Fitting a helical minibinder to an anticodon binding domain

How does a small helical protein hold on to a surface that mixes oily side chains with charges and exposed backbone? Covering hydrophobic groups is favorable, but every polar group stripped of its water needs a new partner. That is the problem posed by this target, a cysteinyl-tRNA ligase anticodon binding domain-containing protein from Candidatus Magasanikbacteria.

Target sequence: MNKIKEKNISPIAYRFFLLQTHYRKQLNFSWEALEAAQNGLKKLQNKVLKLKNENEKIETKKIQADFLKIINDDLNMPEALALIWEAFKDQTIDYNTIIKFDTVLGLDLDQVQEKNIKIPTEVLSLLDQRKTAREKENWSESDRLRDEIKALGFVIKDTSEGQKIF

Starting binder, 85 residues: SEEERRRRRREFLENLLRPMMQMIEFVRELGFPDLARAMMDIIYRIMRAARRAGSGVELLLALLRYIREFERLFDRALEEAARRQ

Predicted structure:
């Protein structure tokens, strides 16, 4: 029974899930749908944080008009969200504008903060040992160290820029 | 047309309320009928507020207040269920 797993959904994720309502498409409650909404919300929050840190000011009157029209004409929340995602991709939206949109999305996007991951010294030491093992092509030690780090509650992703921990 | 927009708003509201009703039933099944009843009261308030909204923006602003309260009650039910485990 995965009820504990299902209870790790943030309240804002419920809101994001409900925002995907469309007049032509039935929306049903399920834990899988809530988990998907939470993952989408995290991606949105990361994009907003990037805009906040860049602090670029862009002319955005057109996208503001488009967003307002989508909301007022059809309550087409999926299209409104798609407009936002396209603007992130095209870099045609700034922080002030997404916060204005959030007044009707209610996702508390102005409260998004960089996640501070405190990595214990013990885990940092294991990461160094794993890096050394991989440089020496000691794959069995590399696998053991990954498992040890996972037992401590952290996950490794190997990238072209090195080891990332989550 | 205005008539088509009115119909789409009604269908939007019905499709929004469907998962909310399912969440209420889940709270009831968890053994929290008082919380489920409070969540049902919020559904009633949403329906009344939606009748008064003139634009899509006004409708969303009205809904957001009640959705925040609804989700708080749902989260409380989950926390209480977790304590029983």

The binder meets the target with its first and third helices. All structures and binding effects described here are computed predictions, not measurements. Each step makes one or more swaps in the reference, the best binder so far.

1. What does F12Y do, adding a hydroxyl to a first-helix ring that rests against the target's T21 and L75? Binding is expected to stay about the same, and the reference stands. Tyrosine keeps both neighbors and also reaches the target's H22 and Y23, so the site seems to have room for the hydroxyl without rewarding it.

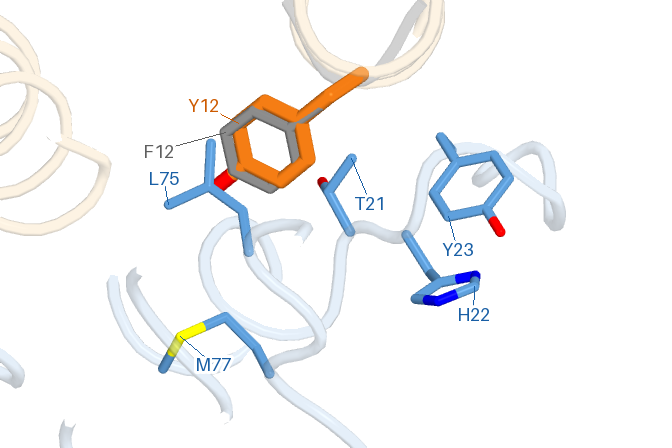
F12Y is shown with target T21, H22, Y23, L75 and M77, with the old side chain gray, the new one orange and the target's residues blue. In every panel, a dashed line is a polar contact in that particular model; the discussion ignores those that don't recur across predictions.

2. Now consider F26A/E71V. The binder's F26, in the first helix, lies against target F29 and W31, while its E71, in the third, touches target Y14 and forms a salt bridge with target R15. What follows when both shrink? The pair is expected to hurt badly, leaving no reliable bound structure. Losing either the aromatic packing or the charge pair could be responsible.

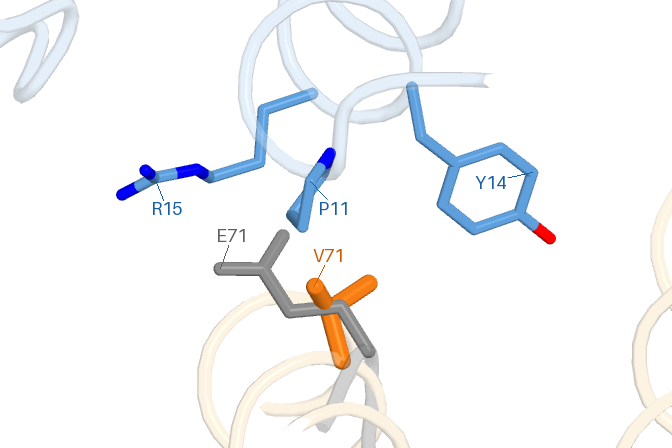
E71V is shown with target P11, Y14 and R15.

3. What about E71R alone, which reverses the charge facing target R15? This is also expected to hurt greatly, and the complex cannot be modelled with confidence. A likely reason is that attraction has become repulsion between two arginines.

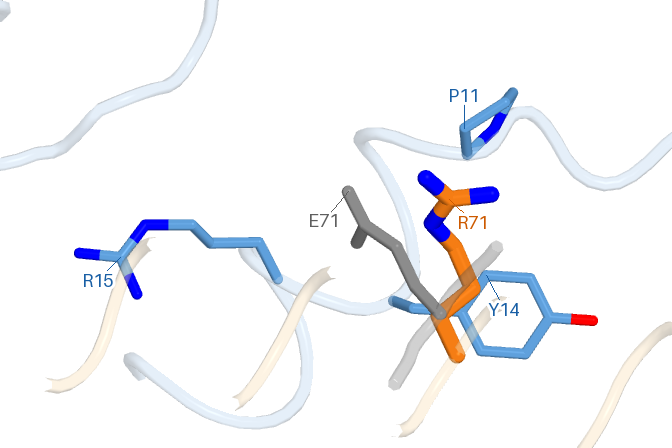
E71R is shown beside the target's P11, Y14 and R15.

4. The binder's N15, in the first helix, hydrogen-bonds to the backbone of target H22 and Y23, and its R65, in the third, has no lasting contact. How does N15Q/R65P fare? It is expected to help and becomes the reference. Glutamine packs against the same loop residues without those hydrogen bonds, and proline makes no steady contact either. Since proline usually strains a helix, a subtle change in shape is possible, but the contacts do not explain the gain.

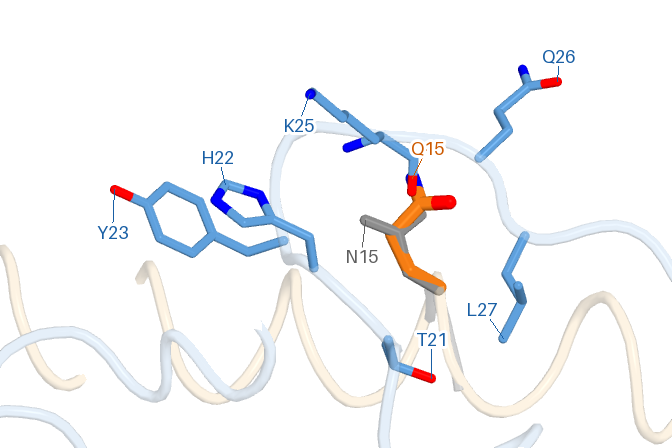
N15Q is shown with target T21, H22, Y23, K25, Q26 and L27, the old binder laid onto the new pose.

5. Can two first-helix arginines turn hydrophobic, as in R8W/R18L? The binder's R8 leans on target Y23 and pairs with target D74, and its R18 touches target Q26. The change is expected to hurt severely, with no dependable placement of the binder. Tryptophan cannot answer the aspartate's charge, though the leucine may share the blame.

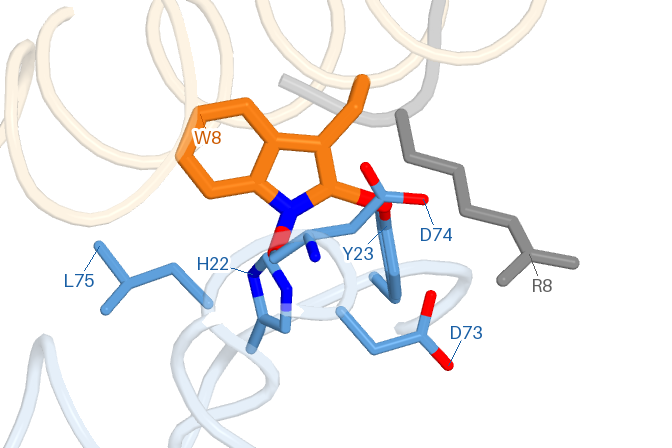
R8W is shown with target H22, Y23, D73, D74 and L75.

6. The binder's R5, early in the first helix, touches target D73, and its F26 sits against target F29 and W31. What comes of R5T/F26W? We expect it to hurt. Threonine only grazes target N72 and D73, while tryptophan keeps the aromatic neighbors and adds target M1. Removing a positive charge near an aspartate may cost more than the larger ring offers.

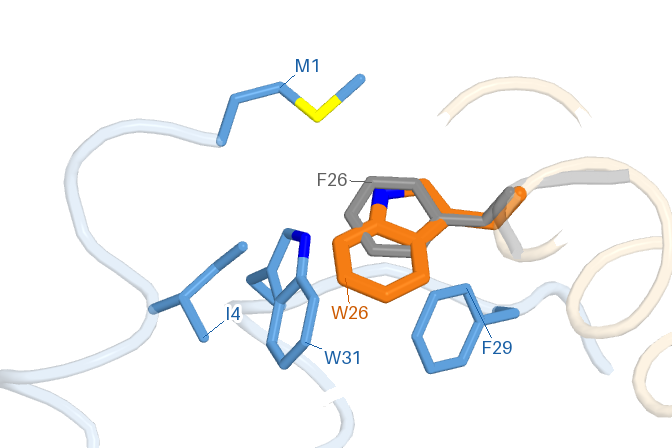
F26W is shown with target M1, I4, F29 and W31.

7. And R5Q/Q22E? It again changes the arginine beside target D73, along with a first-helix glutamine that hydrogen-bonds to target N28 and the backbone of target F29. This pair is expected to hurt as well. The new glutamine scarcely reaches the aspartate, and the glutamate keeps the backbone bond but loses the one to N28. Either loss could matter, although both replacements of binder R5 point the same way.

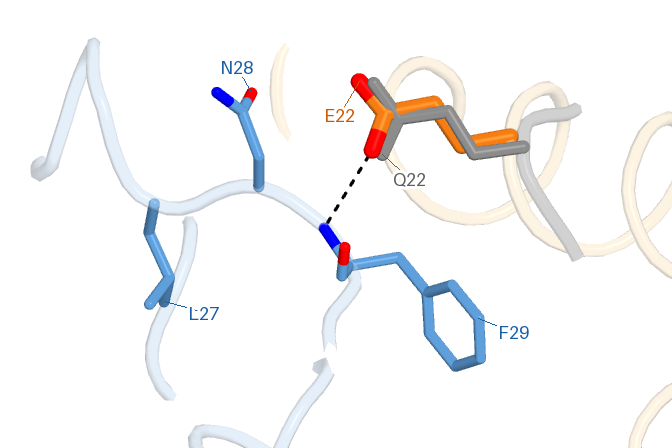
Q22E is shown with target L27, N28 and F29.

8. Take R8N/R68Y. The binder's R8 pairs with target D74, and its R68, in the third helix, pairs with target D108 while lying close to the like charge of target R15. What happens when both become neutral? The swaps are expected to hurt heavily, and no trustworthy complex emerges. Giving up the salt bridges probably outweighs any relief from repulsion.

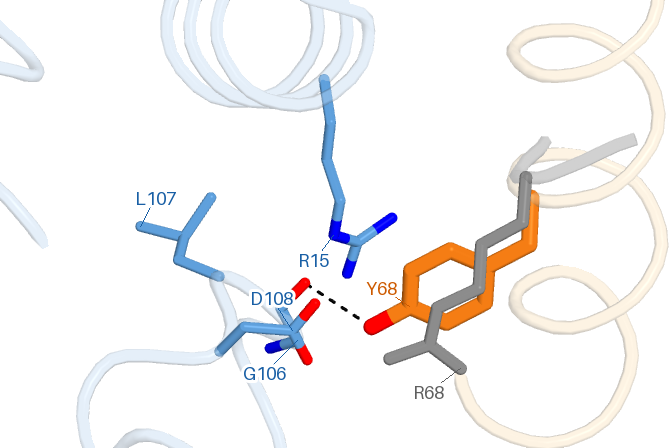
R68Y is shown with target R15, G106, L107 and D108.

9. What if two glutamates become tyrosines, in E11Y/E71Y? The binder's E11, in the first helix, just brushes target Y23, whereas its E71 touches target Y14 and engages both the charge and the backbone of target R15. The result is expected to hurt a great deal, with the binding mode left uncertain. Step 3 makes position 71 the likelier culprit.

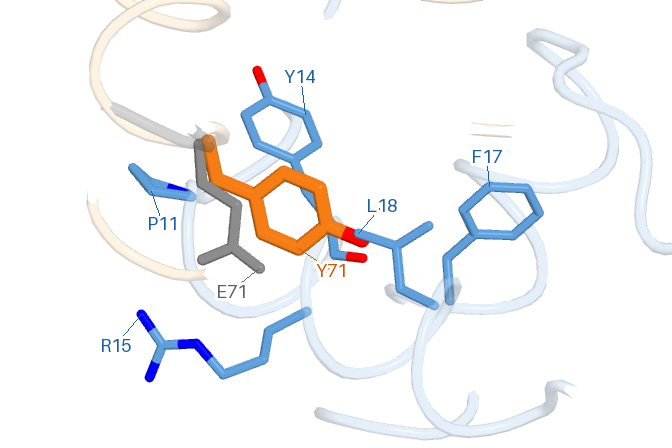
E71Y is shown with target P11, Y14, R15, F17 and L18, the variant laid onto the earlier design's pose.

10. The binder's L64, in the third helix, rests on target V104 and G106. What does the polar swap L64N bring? It is expected to help, and we have a new reference. Asparagine hydrogen-bonds to target R15 and the backbone of target V104, and binder R68 gains a bond to the backbone of target G106. The amide apparently satisfies polar groups that leucine could only cover.

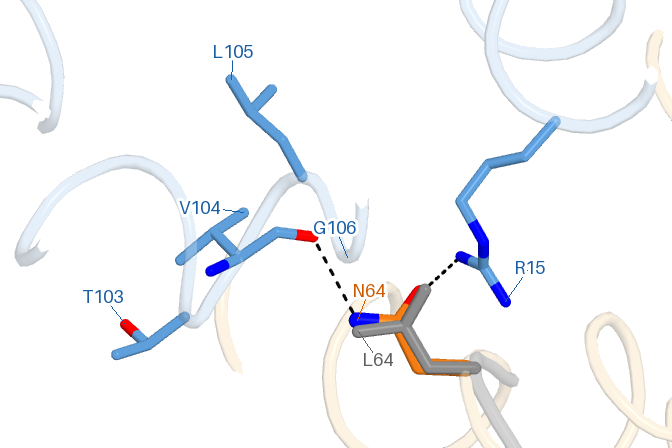
L64N is shown with target R15, T103, V104, L105 and G106.

11. How about larger side chains, with M20F/G56Y? The binder's M20, in the first helix, touches target L18, and its G56, at the start of the third, bonds through its backbone to target N72. These swaps are expected to hurt sharply, giving no credible bound arrangement. Either rigid ring might crowd a close approach between the chains.

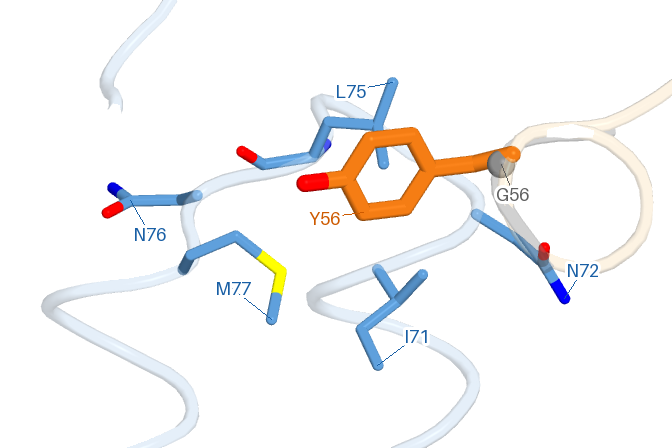
G56Y is shown with target I71, N72, L75, N76 and M77, the variant laid onto the earlier design's pose.

12. In the reference, binder R8 touches target Y23 and D74, and binder F12 touches target T21, L75 and M77. Where does R8K/F12Y take us? The pair is expected to help and is carried forward. Lysine forms a salt bridge with D74, which the arginine lacks in this reference, while tyrosine keeps the ring's neighbors. Step 1 suggests that lysine contributes more, but the background has changed, so the credit remains shared.

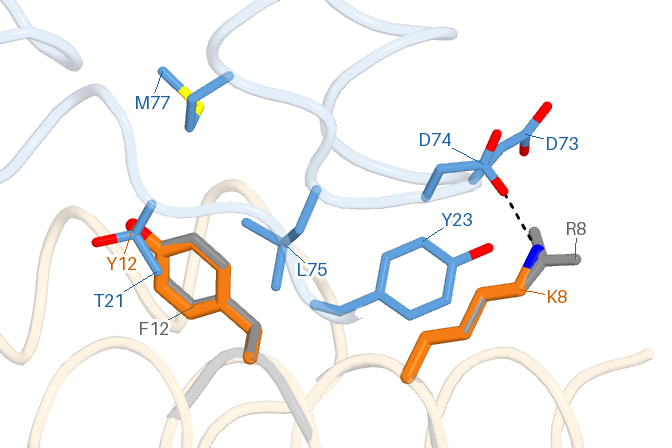
F12Y and R8K are shown with target T21, Y23, D73, D74, L75 and M77.

13. Does asparagine suit the sites of M23N/V57N? The binder's M23, in the first helix, lies against target F29, and its V57, in the third, packs against target I71 and N72 and bonds to the latter through its backbone. The change is expected to hurt badly, and the binder finds no convincing position. These amides probably face hydrophobic surfaces with too few partners to replace water.

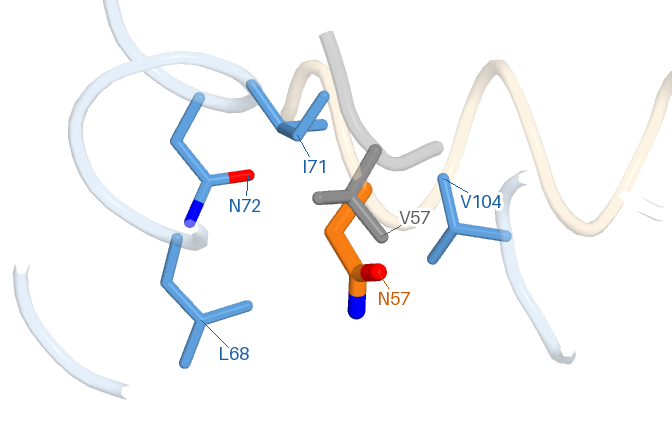
V57N is shown with target L68, I71, N72 and V104.

14. What of E11R/L60F? The binder's E11 touches target Y23, and its L60, in the third helix, nestles among target I71, L75, M77 and V104. Little difference in binding is expected, so the reference stays. Arginine only skims Y23, and phenylalanine keeps the leucine's neighbors. Both sites seem tolerant, unless opposing effects cancel.

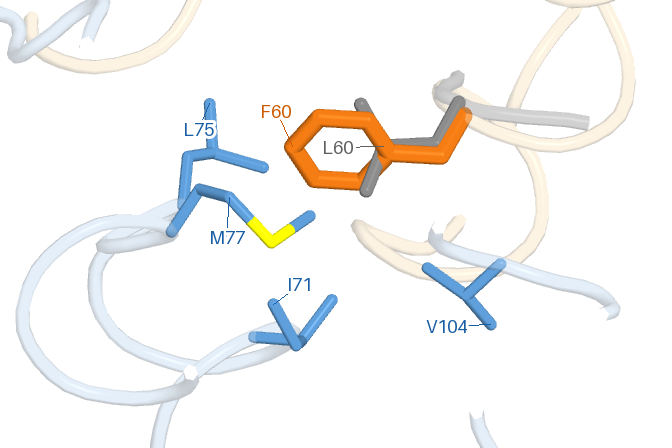
L60F is shown with target I71, L75, M77 and V104.

15. The binder's K8 pairs with target D74, and its E71 with target R15. What does K8Q/E71L do to binding? It is expected to hurt. Glutamine hydrogen-bonds to target Y23 and leucine packs against target Y14, R15 and L18, but both salt bridges vanish. The new contacts seem a poor substitute for matched charges.

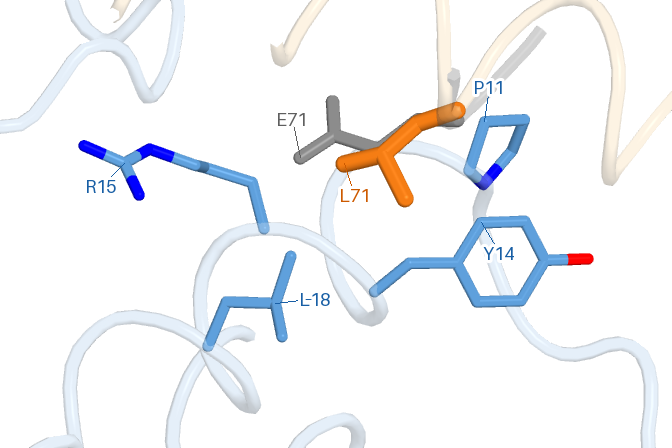
E71L is shown with target P11, Y14, R15 and L18.

The best design is the reference from step 12, carrying R8K/F12Y/N15Q/L64N/R65P. It is predicted to bind far better than the start, with a confidently modelled interface.

Final binder: SEEERRRKRREYLEQLLRPMMQMIEFVRELGFPDLARAMMDIIYRIMRAARRAGSGVELLLALNPYIREFERLFDRALEEAARRQ

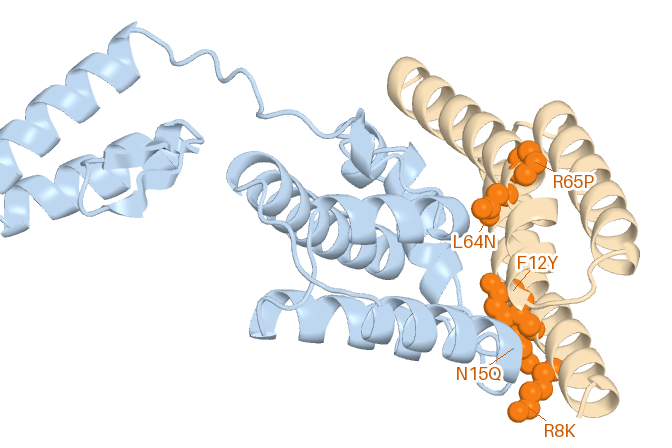
The whole final complex is shown with the target pale blue, the binder pale orange and the side chains that differ from the start as orange spheres.

So what does this target want? The predictions favor matched charges: glutamate at binder position 71 for target R15, lysine at 8 for target D74, and arginines at 5 and 68 for target D73 and D108. They favor asparagine at binder position 64, between target R15 and the backbone of target V104. The best model also keeps hydrophobic side chains at binder positions 23 and 26 for target F29 and at 57 and 60 for the patch around target I71, with an aromatic ring at 12 and glutamine at 22.

The predictions argue against neutralizing or reversing those charges, adding rings at binder positions 20 and 56, and placing amides at 23 and 57. Most of these warnings rest on paired swaps, and the clearest single one is against a positive charge at 71.